A leucine on the last helix of the target offers a hydrophobic foothold among polar neighbours. The target is a nucleotidyltransferase substrate binding protein from Bacteroidota, and the binder is a nanobody. All structures and binding effects described here come from calculation rather than experiment.

Target sequence: MENEDIRWVQRFNNFNKALNSLGVAIEEFREDENDEIVKVGMIKFFEMTYELAWNTMKDYYENQGETGIQGSKDAIKLSFTRGLITDAQKWFDMVDSRKLSVHTYDEDTANEVAKDIVDTYYNLFIQLQTRLQLEKLSS

Starting nanobody: EVQLVESGGGLVQAGGSLRLFCAASGFIASSYNMAWLRQAPGKRREWVALIYSDGETAYADSVKDRFTISRDNAKNTVSLQMNSLKPEDTAIYFCARVYAARGALWGQGTQVTVSS

In silico complex, binder last:
């Protein structure tokens, strides 16, 4: 009852929906990695999932009384310092890939971002999901 | 059938050690993120340790440096080594396979009681 009213839990539910869509898109991409429509769609779901991920981190720590989280890098740094995530460098690499994702009209850029999503970033989102699910289960 | 069975609980004196085991059947434990949680009477359930499928681990602050989660892939088990036990560690301990979206697969739990 009280957990449903908590902002970070509501944001986490939306993160879960976006991550599920990204997972489906990755499966479609693996079936035909040369399909540009599928690739761009997967990158779009990555962008959505990324925005929800760091905003969930922010909401989680604001619920604990933190102030001054001014963007994704702040949320990632705090999450690493407090143990919500375990690999800060890979999350910072993801910040860079998120910036690159607006240039996916360039085929080399789109291929690089797509590969990193499949090989690295999807797992980072799954690990965050697991860690936050444990916080939710600890009610 | 998919199942988790905890064992190794018991009564131990403060400062002592205990090792819990979680036997997984019906799935490969190393393919999933696995956790230990605990619940004391009248308290909220809390997570204590997590092992990711890639082998990375995380711990709650209250047990950090005292508890160690590990797995034995050959036996398909997850273990929790608990050292320097305190009366506050008294709880039912649950092994869980954490699902991506909707909760967890739970075991039945094993009681740990730490006497002062």
């Amino acid at each position: 009852m009280e957990n449903e009213d908590i902002r970070w839990v509501q944001r986490f539910n939306n993160f879960n929906k976006a991550l599920n869509s990204l997972g489906v898109a990755i499966e479609e991409f693996r079936e035909d990695e040369n399909d540009e429509i599928v690739k761009v769609g997967m990158i779009k779901f990555f962008e959505m999932t990324y925005e929800l991920a760091w905003n969930t981190m922010k909401d989680y720590y604001e619920n604990q009384g933190e102030t001054g989280i001014q963007g994704s890098k702040d949320a990632i740094k705090l999450s690493f310092t407090r143990g919500l995530i375990t690999d800060a460098q890979k999350w910072f690499d993801m910040v860079d890939s998120r910036k690159l994702s607006v240039h996916t009209y360039d085929e080399d850029t789109a291929n690089e971002v797509a590969k990193d999503i499949v090989d690295t970033y999807y797992n980072l989102f799954i690990q965050l999901q697991t860690r936050l699910q444990l916080e939710k289960l600890s009610s | 059938e998919v199942q988790l069975v905890e064992s190794g609980g018991g009564l131990v004196q403060a400062g002592g050690s205990l090792r819990l085991f979680c036997a997984a059947s019906g799935f490969i434990a190393s393919s999933y993120n696995m956790a230990w949680l605990r619940q004391a009477p009248g308290k909220r359930r809390e997570w204590v340790a997590l092992i990711y499928s890639d082998g990375e681990t995380a711990y709650a602050d209250s047990v950090k440096d005292r508890f160690t989660i590990s797995r034995d892939n050959a036996k398909n088990t997850v273990s929790l080594q608990m050292n320097s036990l305190k009366p506050e560690d008294t709880a039912i301990y649950f092994c869980a396979r954490v699902y991506a979206a909707r909760g967890a697969l739970w075991g039945q739990g094993t009681q740990v009681t730490v006497s002062s």

Residues are numbered sequentially along each chain, not by an antibody scheme. That leucine, the target's Leu134, is covered by the binder's Ala35, Trp47, Leu50 and Val98. Binder residues Asn33 and Asp54 hydrogen-bond to the target's Thr130 and Gln127, respectively, while the framework meets the end of the helix around Leu137. Substitutions are always in the binder, and the starting design serves as the initial running best.

The first candidate changes alanine 58 to asparagine in CDR2, and tyrosine 99 to alanine and alanine 101 to glycine in CDR3. Ala58 has no lasting contact, while Tyr99 and Ala101 only graze the target's Gln133 and Asn16, respectively. The predicted effect is positive, and all three are kept. Asn58 hydrogen-bonds to the backbone of the target's Gly83, while the CDR3 contacts stay faint. The new bond is a plausible cause, though it is not tested separately.

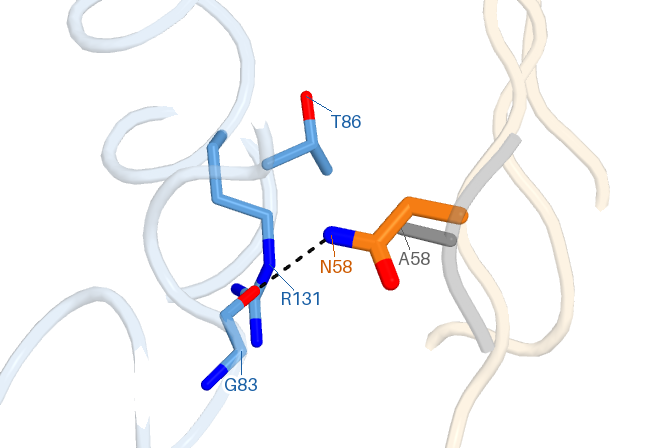
Alanine 58 to asparagine near the target's Gly83, Thr86 and Arg131, with the old side chain gray, the new one orange and target residues blue. Here and below, any dashes link polar atoms that lie close in one sampled model; the text counts only contacts that most of the models share.

Next come tyrosine 52 to serine and asparagine 58 to glutamate. Besides Asn58's bond, this puts in play a CDR2 tyrosine that lies against the target's Gln127 and Thr130 and bonds to the Gln127 backbone. The candidate is expected to be a weaker binder and is dropped. Ser52 holds no contact, Glu58 merely brushes the target's Arg131, and the binder's Ala35, Asp54 and Val98 each lose an interaction. Removing a broad ring and an anchoring bond together probably loosens the fit.

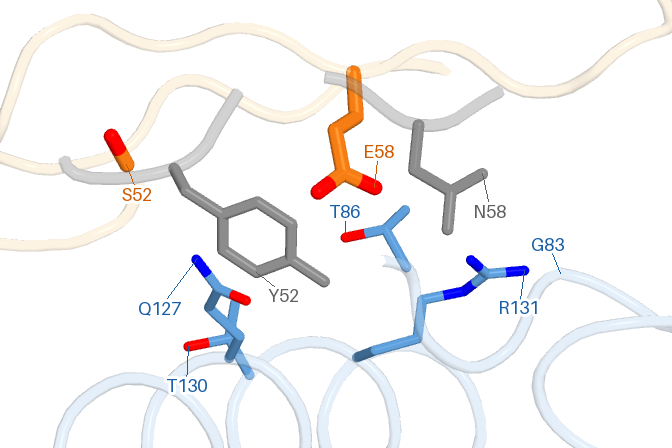
Tyrosine 52 to serine and asparagine 58 to glutamate, with the target's Gly83, Gln127, Thr130 and Arg131.

Isoleucine 28 to threonine, in CDR1, is paired with glutamate 56 to lysine, in CDR2. Ile28 has no stable contact, and Glu56 grazes the target's Gln127. With a positive predicted effect, the pair enters the running best. Thr28 remains uninvolved, but Lys56 forms a salt bridge with the target's Asp87. That attraction seems to outweigh repulsion from the target's nearby Lys90.

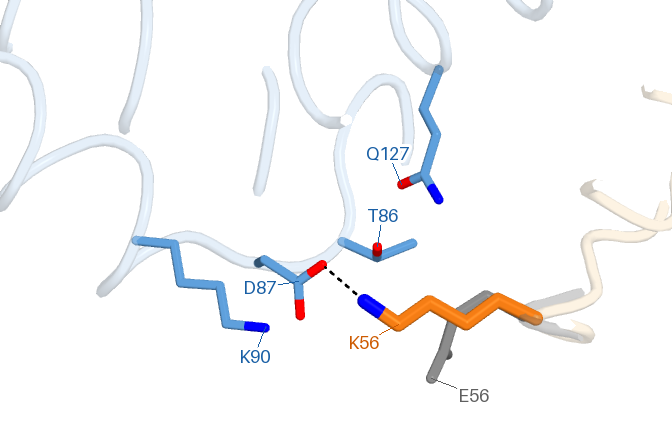
Glutamate 56 to lysine, with the target's Thr86, Asp87, Lys90 and Gln127.

In CDR3, valine 98 to isoleucine accompanies alanine 104 to valine. Val98 rests on the target's Thr130, Gln133 and Leu134, whereas Ala104 hardly reaches Leu137. This candidate is expected to be a stronger binder, and both substitutions stay. Ile98 keeps the same partners and Val104 now packs against Leu137, although the binder's Arg102 loses a backbone bond to Gln133. Burying more hydrophobic surface is the likely benefit.

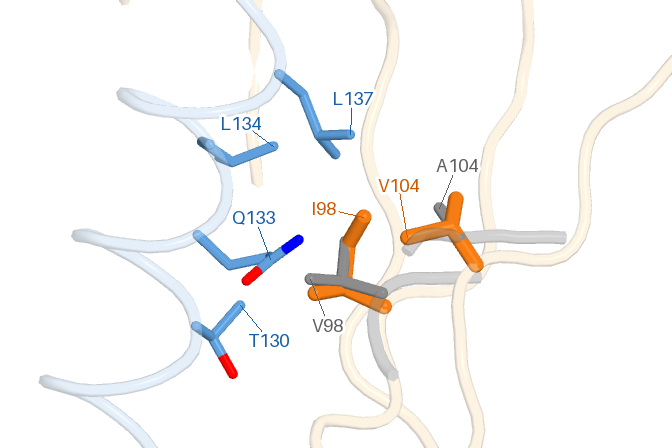
Valine 98 to isoleucine and alanine 104 to valine, with the target's Thr130, Gln133, Leu134 and Leu137.

Another candidate takes isoleucine 98 to valine, shortening the side chain over Leu134, and arginine 102 to alanine, at a CDR3 position now without steady contact. The predicted effect is neutral, so the running best stands. Val98 keeps the target's Thr130 and Gln133 but leaves Leu134, and Ala102 engages nothing. Isoleucine's extra carbon appears to matter little here.

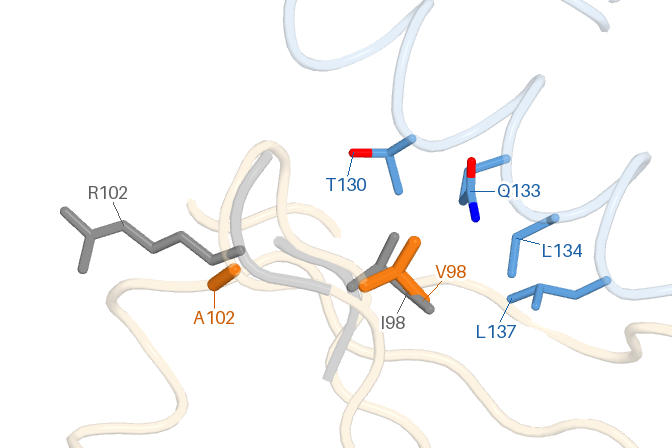
Isoleucine 98 to valine and arginine 102 to alanine, with the target's Thr130, Gln133, Leu134 and Leu137.

The same two substitutions are then joined by serine 31 to aspartate, at a CDR1 position with no regular partner. Predicted binding is essentially unchanged, and none is adopted. Asp31 and Ala102 find no partner, and Val98 retains all of isoleucine's. The binder's Leu50 gains the target's Arg131 while Tyr52 loses Thr130, perhaps an even trade.

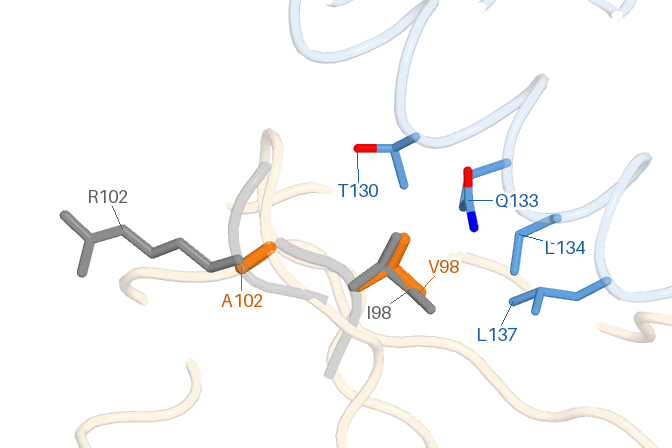
Isoleucine 98 to valine and arginine 102 to alanine beside the target's Thr130, Gln133, Leu134 and Leu137.

Isoleucine 98 to valine and arginine 102 to alanine are also combined with alanine 100 to proline. Ala100, in CDR3, sits against the target's Gln129. Again the predicted effect is neutral, and the running best is retained. Pro100 lies on the target's Ile126 instead and Ala102 skims Gln133, but Val98 leaves Leu134 and Tyr52 loses its bond to the Gln127 backbone. Gains and losses may cancel.

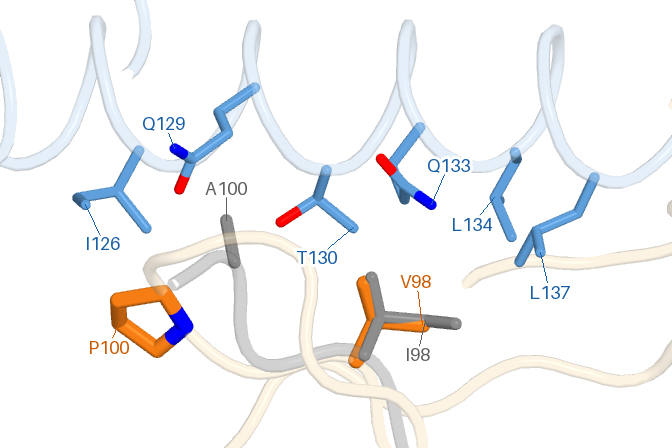
Isoleucine 98 to valine and alanine 100 to proline, with target residues including Ile126, Gln129 and Leu134.

Leucine 50 to isoleucine, in CDR2, and isoleucine 98 to leucine alter shape without altering size. Both original residues contact the target's Thr130 and Leu134, and Ile98 also meets Gln133. The predicted effect is strongly negative, and the pair is discarded. Each replacement keeps only Leu134, and the binder's Ala35, Tyr52 and Ala100 lose interactions too. The position of a branch seems to matter in this closely packed region, though either substitution could be responsible.

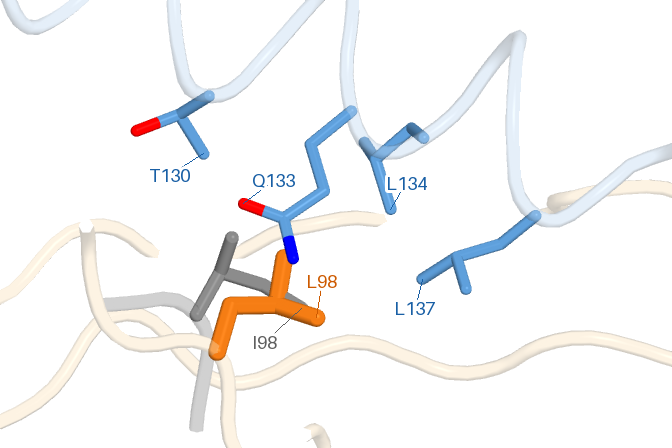
Isoleucine 98 to leucine, with the target's Thr130, Gln133, Leu134 and Leu137.

The next candidate combines asparagine 33 to glycine in CDR1, tyrosine 52 to threonine and asparagine 58 to aspartate. The old residues hydrogen-bond to the target's Thr130, the Gln127 backbone and the Gly83 backbone, respectively, and the first two also pack on the helix. It is expected to be a much weaker binder and is set aside. Gly33 scarcely touches Thr130 and Thr52 loses contact. Asp58 gains a salt bridge with the target's Arg131, and Lys56 a bond to Thr86, but these apparently cannot repay the losses.

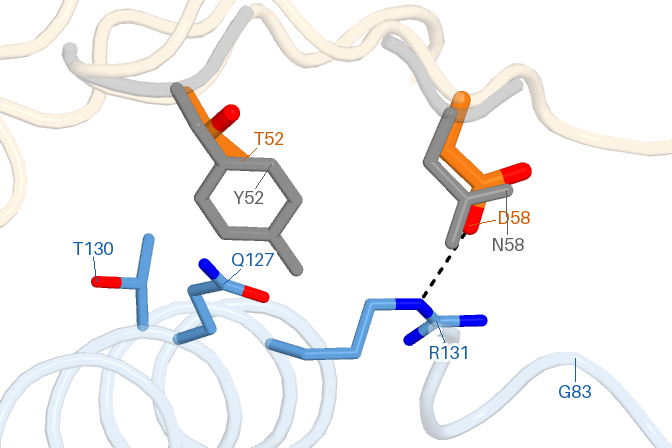
Tyrosine 52 to threonine and asparagine 58 to aspartate, with the target's Gly83, Gln127, Thr130 and Arg131.

Tyrosine 52 to aspartate and aspartate 54 to asparagine alter two CDR2 residues that hydrogen-bond to the target's Gln127. Here the predicted effect is sharply negative, and neither is kept. Both new residues lack steady contact, Ala35 comes off Leu134, and Asn58 loses its bond to Gly83. Releasing Gln127 may unsettle the whole loop.

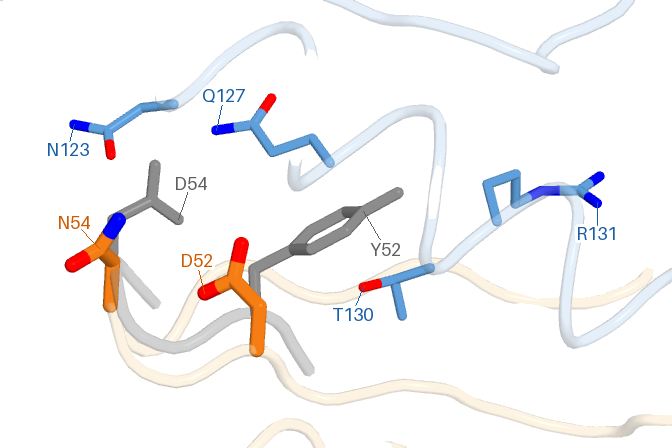
Tyrosine 52 to aspartate and aspartate 54 to asparagine, with the target's Asn123, Gln127, Thr130 and Arg131.

Asparagine 58 to tyrosine is tried alone, replacing the side chain bonded to the target's Gly83 backbone. A much weaker binder is expected, so Asn58 stays. Tyr58 both packs against and hydrogen-bonds to the target's Thr86, but gives up Gly83. The contacts do not explain so large a loss, although a compact amide may simply fit better than a ring.

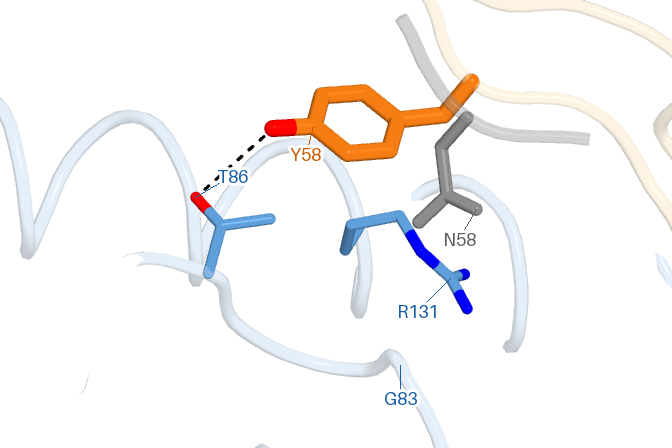
Asparagine 58 to tyrosine, with the target's Gly83, Thr86 and Arg131.

Lysine 56 to tyrosine comes with alanine 100 to leucine. Lys56 pairs with the target's Asp87, and Ala100 touches Gln129. The predicted effect is negative, leaving the running best as it was. Leu100 spreads over the target's Leu19, Ile126 and Gln129, while Tyr56 only grazes Thr86. The missing salt bridge is the likelier cause, but the two are not separated.

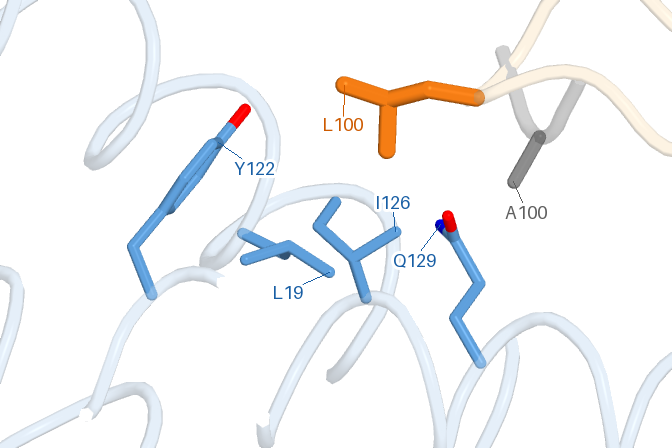
Alanine 100 to leucine, with the target's Leu19, Tyr122, Ile126 and Gln129.

Isoleucine 98 to valine is now coupled with valine 104 to glutamine, changing the residues over the target's Leu134 and Leu137. The candidate is expected to bind about as well and is not adopted. Both positions keep their partners. Glutamine's methylene groups can presumably cover Leu137 much as valine does.

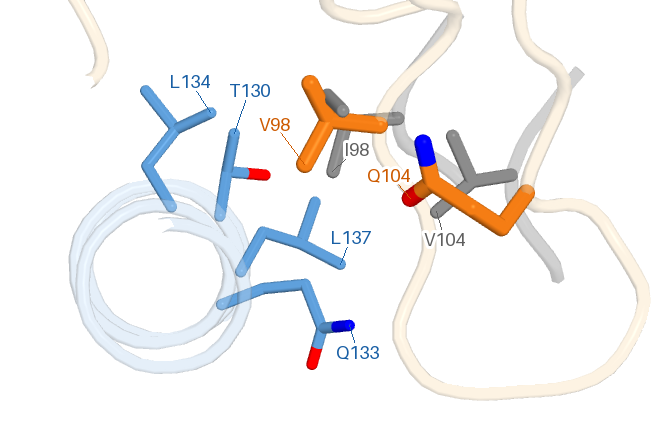
Isoleucine 98 to valine and valine 104 to glutamine, with the target's Thr130, Gln133, Leu134 and Leu137.

Serine 31 to aspartate, alanine 100 to proline and arginine 102 to alanine are brought together, with Ile98 left in place. Of the old residues, only Ala100 has a steady partner, the target's Gln129. The predicted effect is positive, and all three carry forward. Pro100 rests on the target's Ile126, while Ala102 packs on Gln129 and Gln133 and bonds to the latter through its backbone. Asp31 stays out of contact, framework Leu37 gains Leu134, and Tyr52 loses its hydrogen bond. CDR3 seems to settle closer to the helix. Since each substitution appeared earlier in a neutral candidate, the benefit probably depends on the combination.

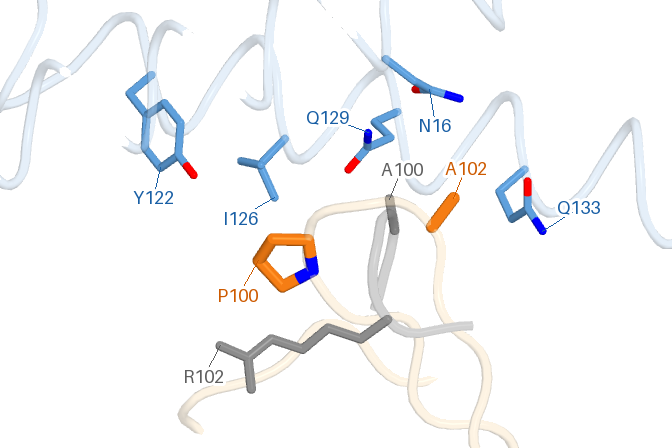
Alanine 100 to proline and arginine 102 to alanine, with target residues including Ile126, Gln129 and Gln133.

Glycine 103 to arginine changes a CDR3 residue with no lasting target contact. This candidate is expected to be a stronger binder and becomes the running best. Arg103 has no steady contact either, but Ala102 adds a backbone bond to the target's Gln129, and Leu37 reaches Leu137. The effect looks indirect, perhaps because replacing a flexible glycine steadies the loop.

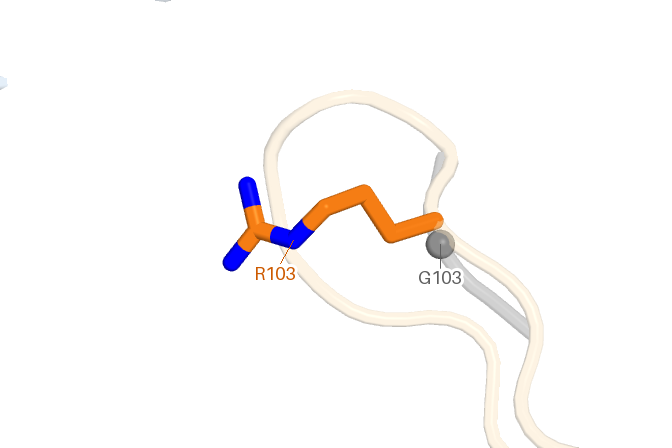
Glycine 103 to arginine, with no target residue close enough to be drawn.

Tyrosine 52 to phenylalanine removes the hydroxyl from a ring that now only packs on the target's Gln127. Predicted binding holds level, and tyrosine is retained. Phe52 lies against both Gln127 and Thr130, suggesting that the ring matters more than the hydroxyl.

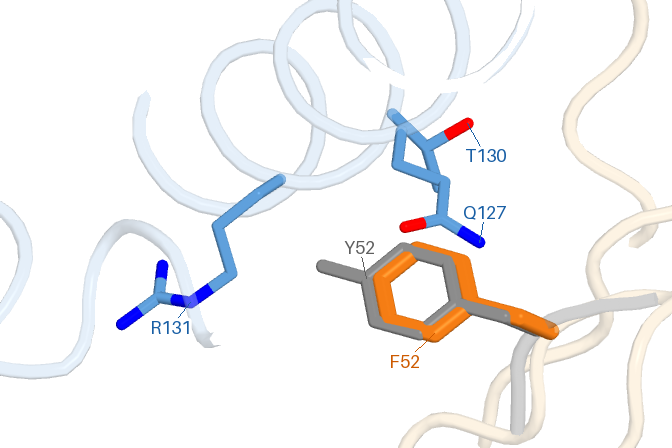
Tyrosine 52 to phenylalanine, with the target's Gln127, Thr130 and Arg131.

The overall best is the candidate that introduces Arg103. It also carries Thr28, Asp31, Lys56, Asn58, Ile98, Ala99, Pro100, Gly101, Ala102 and Val104. Its interface is modelled with confidence, and it is expected to be a much stronger binder than the starting design.

Final nanobody: EVQLVESGGGLVQAGGSLRLFCAASGFTASDYNMAWLRQAPGKRREWVALIYSDGKTNYADSVKDRFTISRDNAKNTVSLQMNSLKPEDTAIYFCARIAPGARVLWGQGTQVTVSS

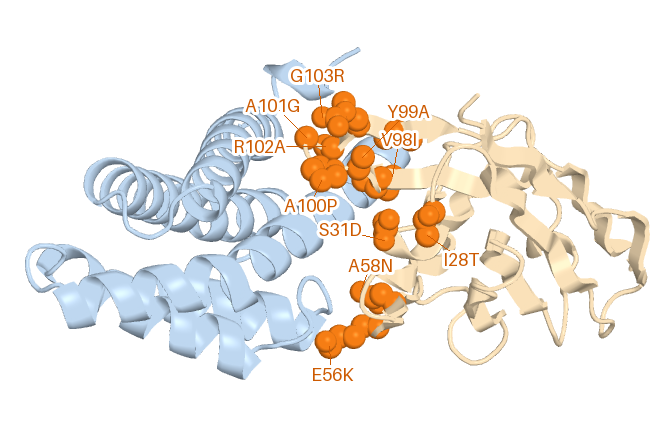
The whole final complex, with the target pale blue, the binder pale orange and side chains that differ from the start as orange spheres.

The predictions favor close hydrophobic cover of the target's Leu134 and Leu137, supplied by the binder's Ala35, Leu37, Trp47, Leu50 and Trp106, isoleucine or valine at 98, and valine or glutamine at 104. Along the same helix, they favor an aromatic ring at 52, with Asn33 and Asp54 bonding to the target's Thr130 and Gln127. In CDR3, the preferred arrangement has Pro100 on the target's Ile126, the backbone of small residues at 101 and 102 bonding to Gln129 and Gln133, and arginine rather than glycine at 103. Beside the helix, Lys56 suits the target's Asp87, and Asn58 suits its Gly83 backbone. The predictions argue against tyrosine at 58, and against combinations that put a small polar residue at 52, give up the salt bridge at 56, or rearrange the branching at both 50 and 98.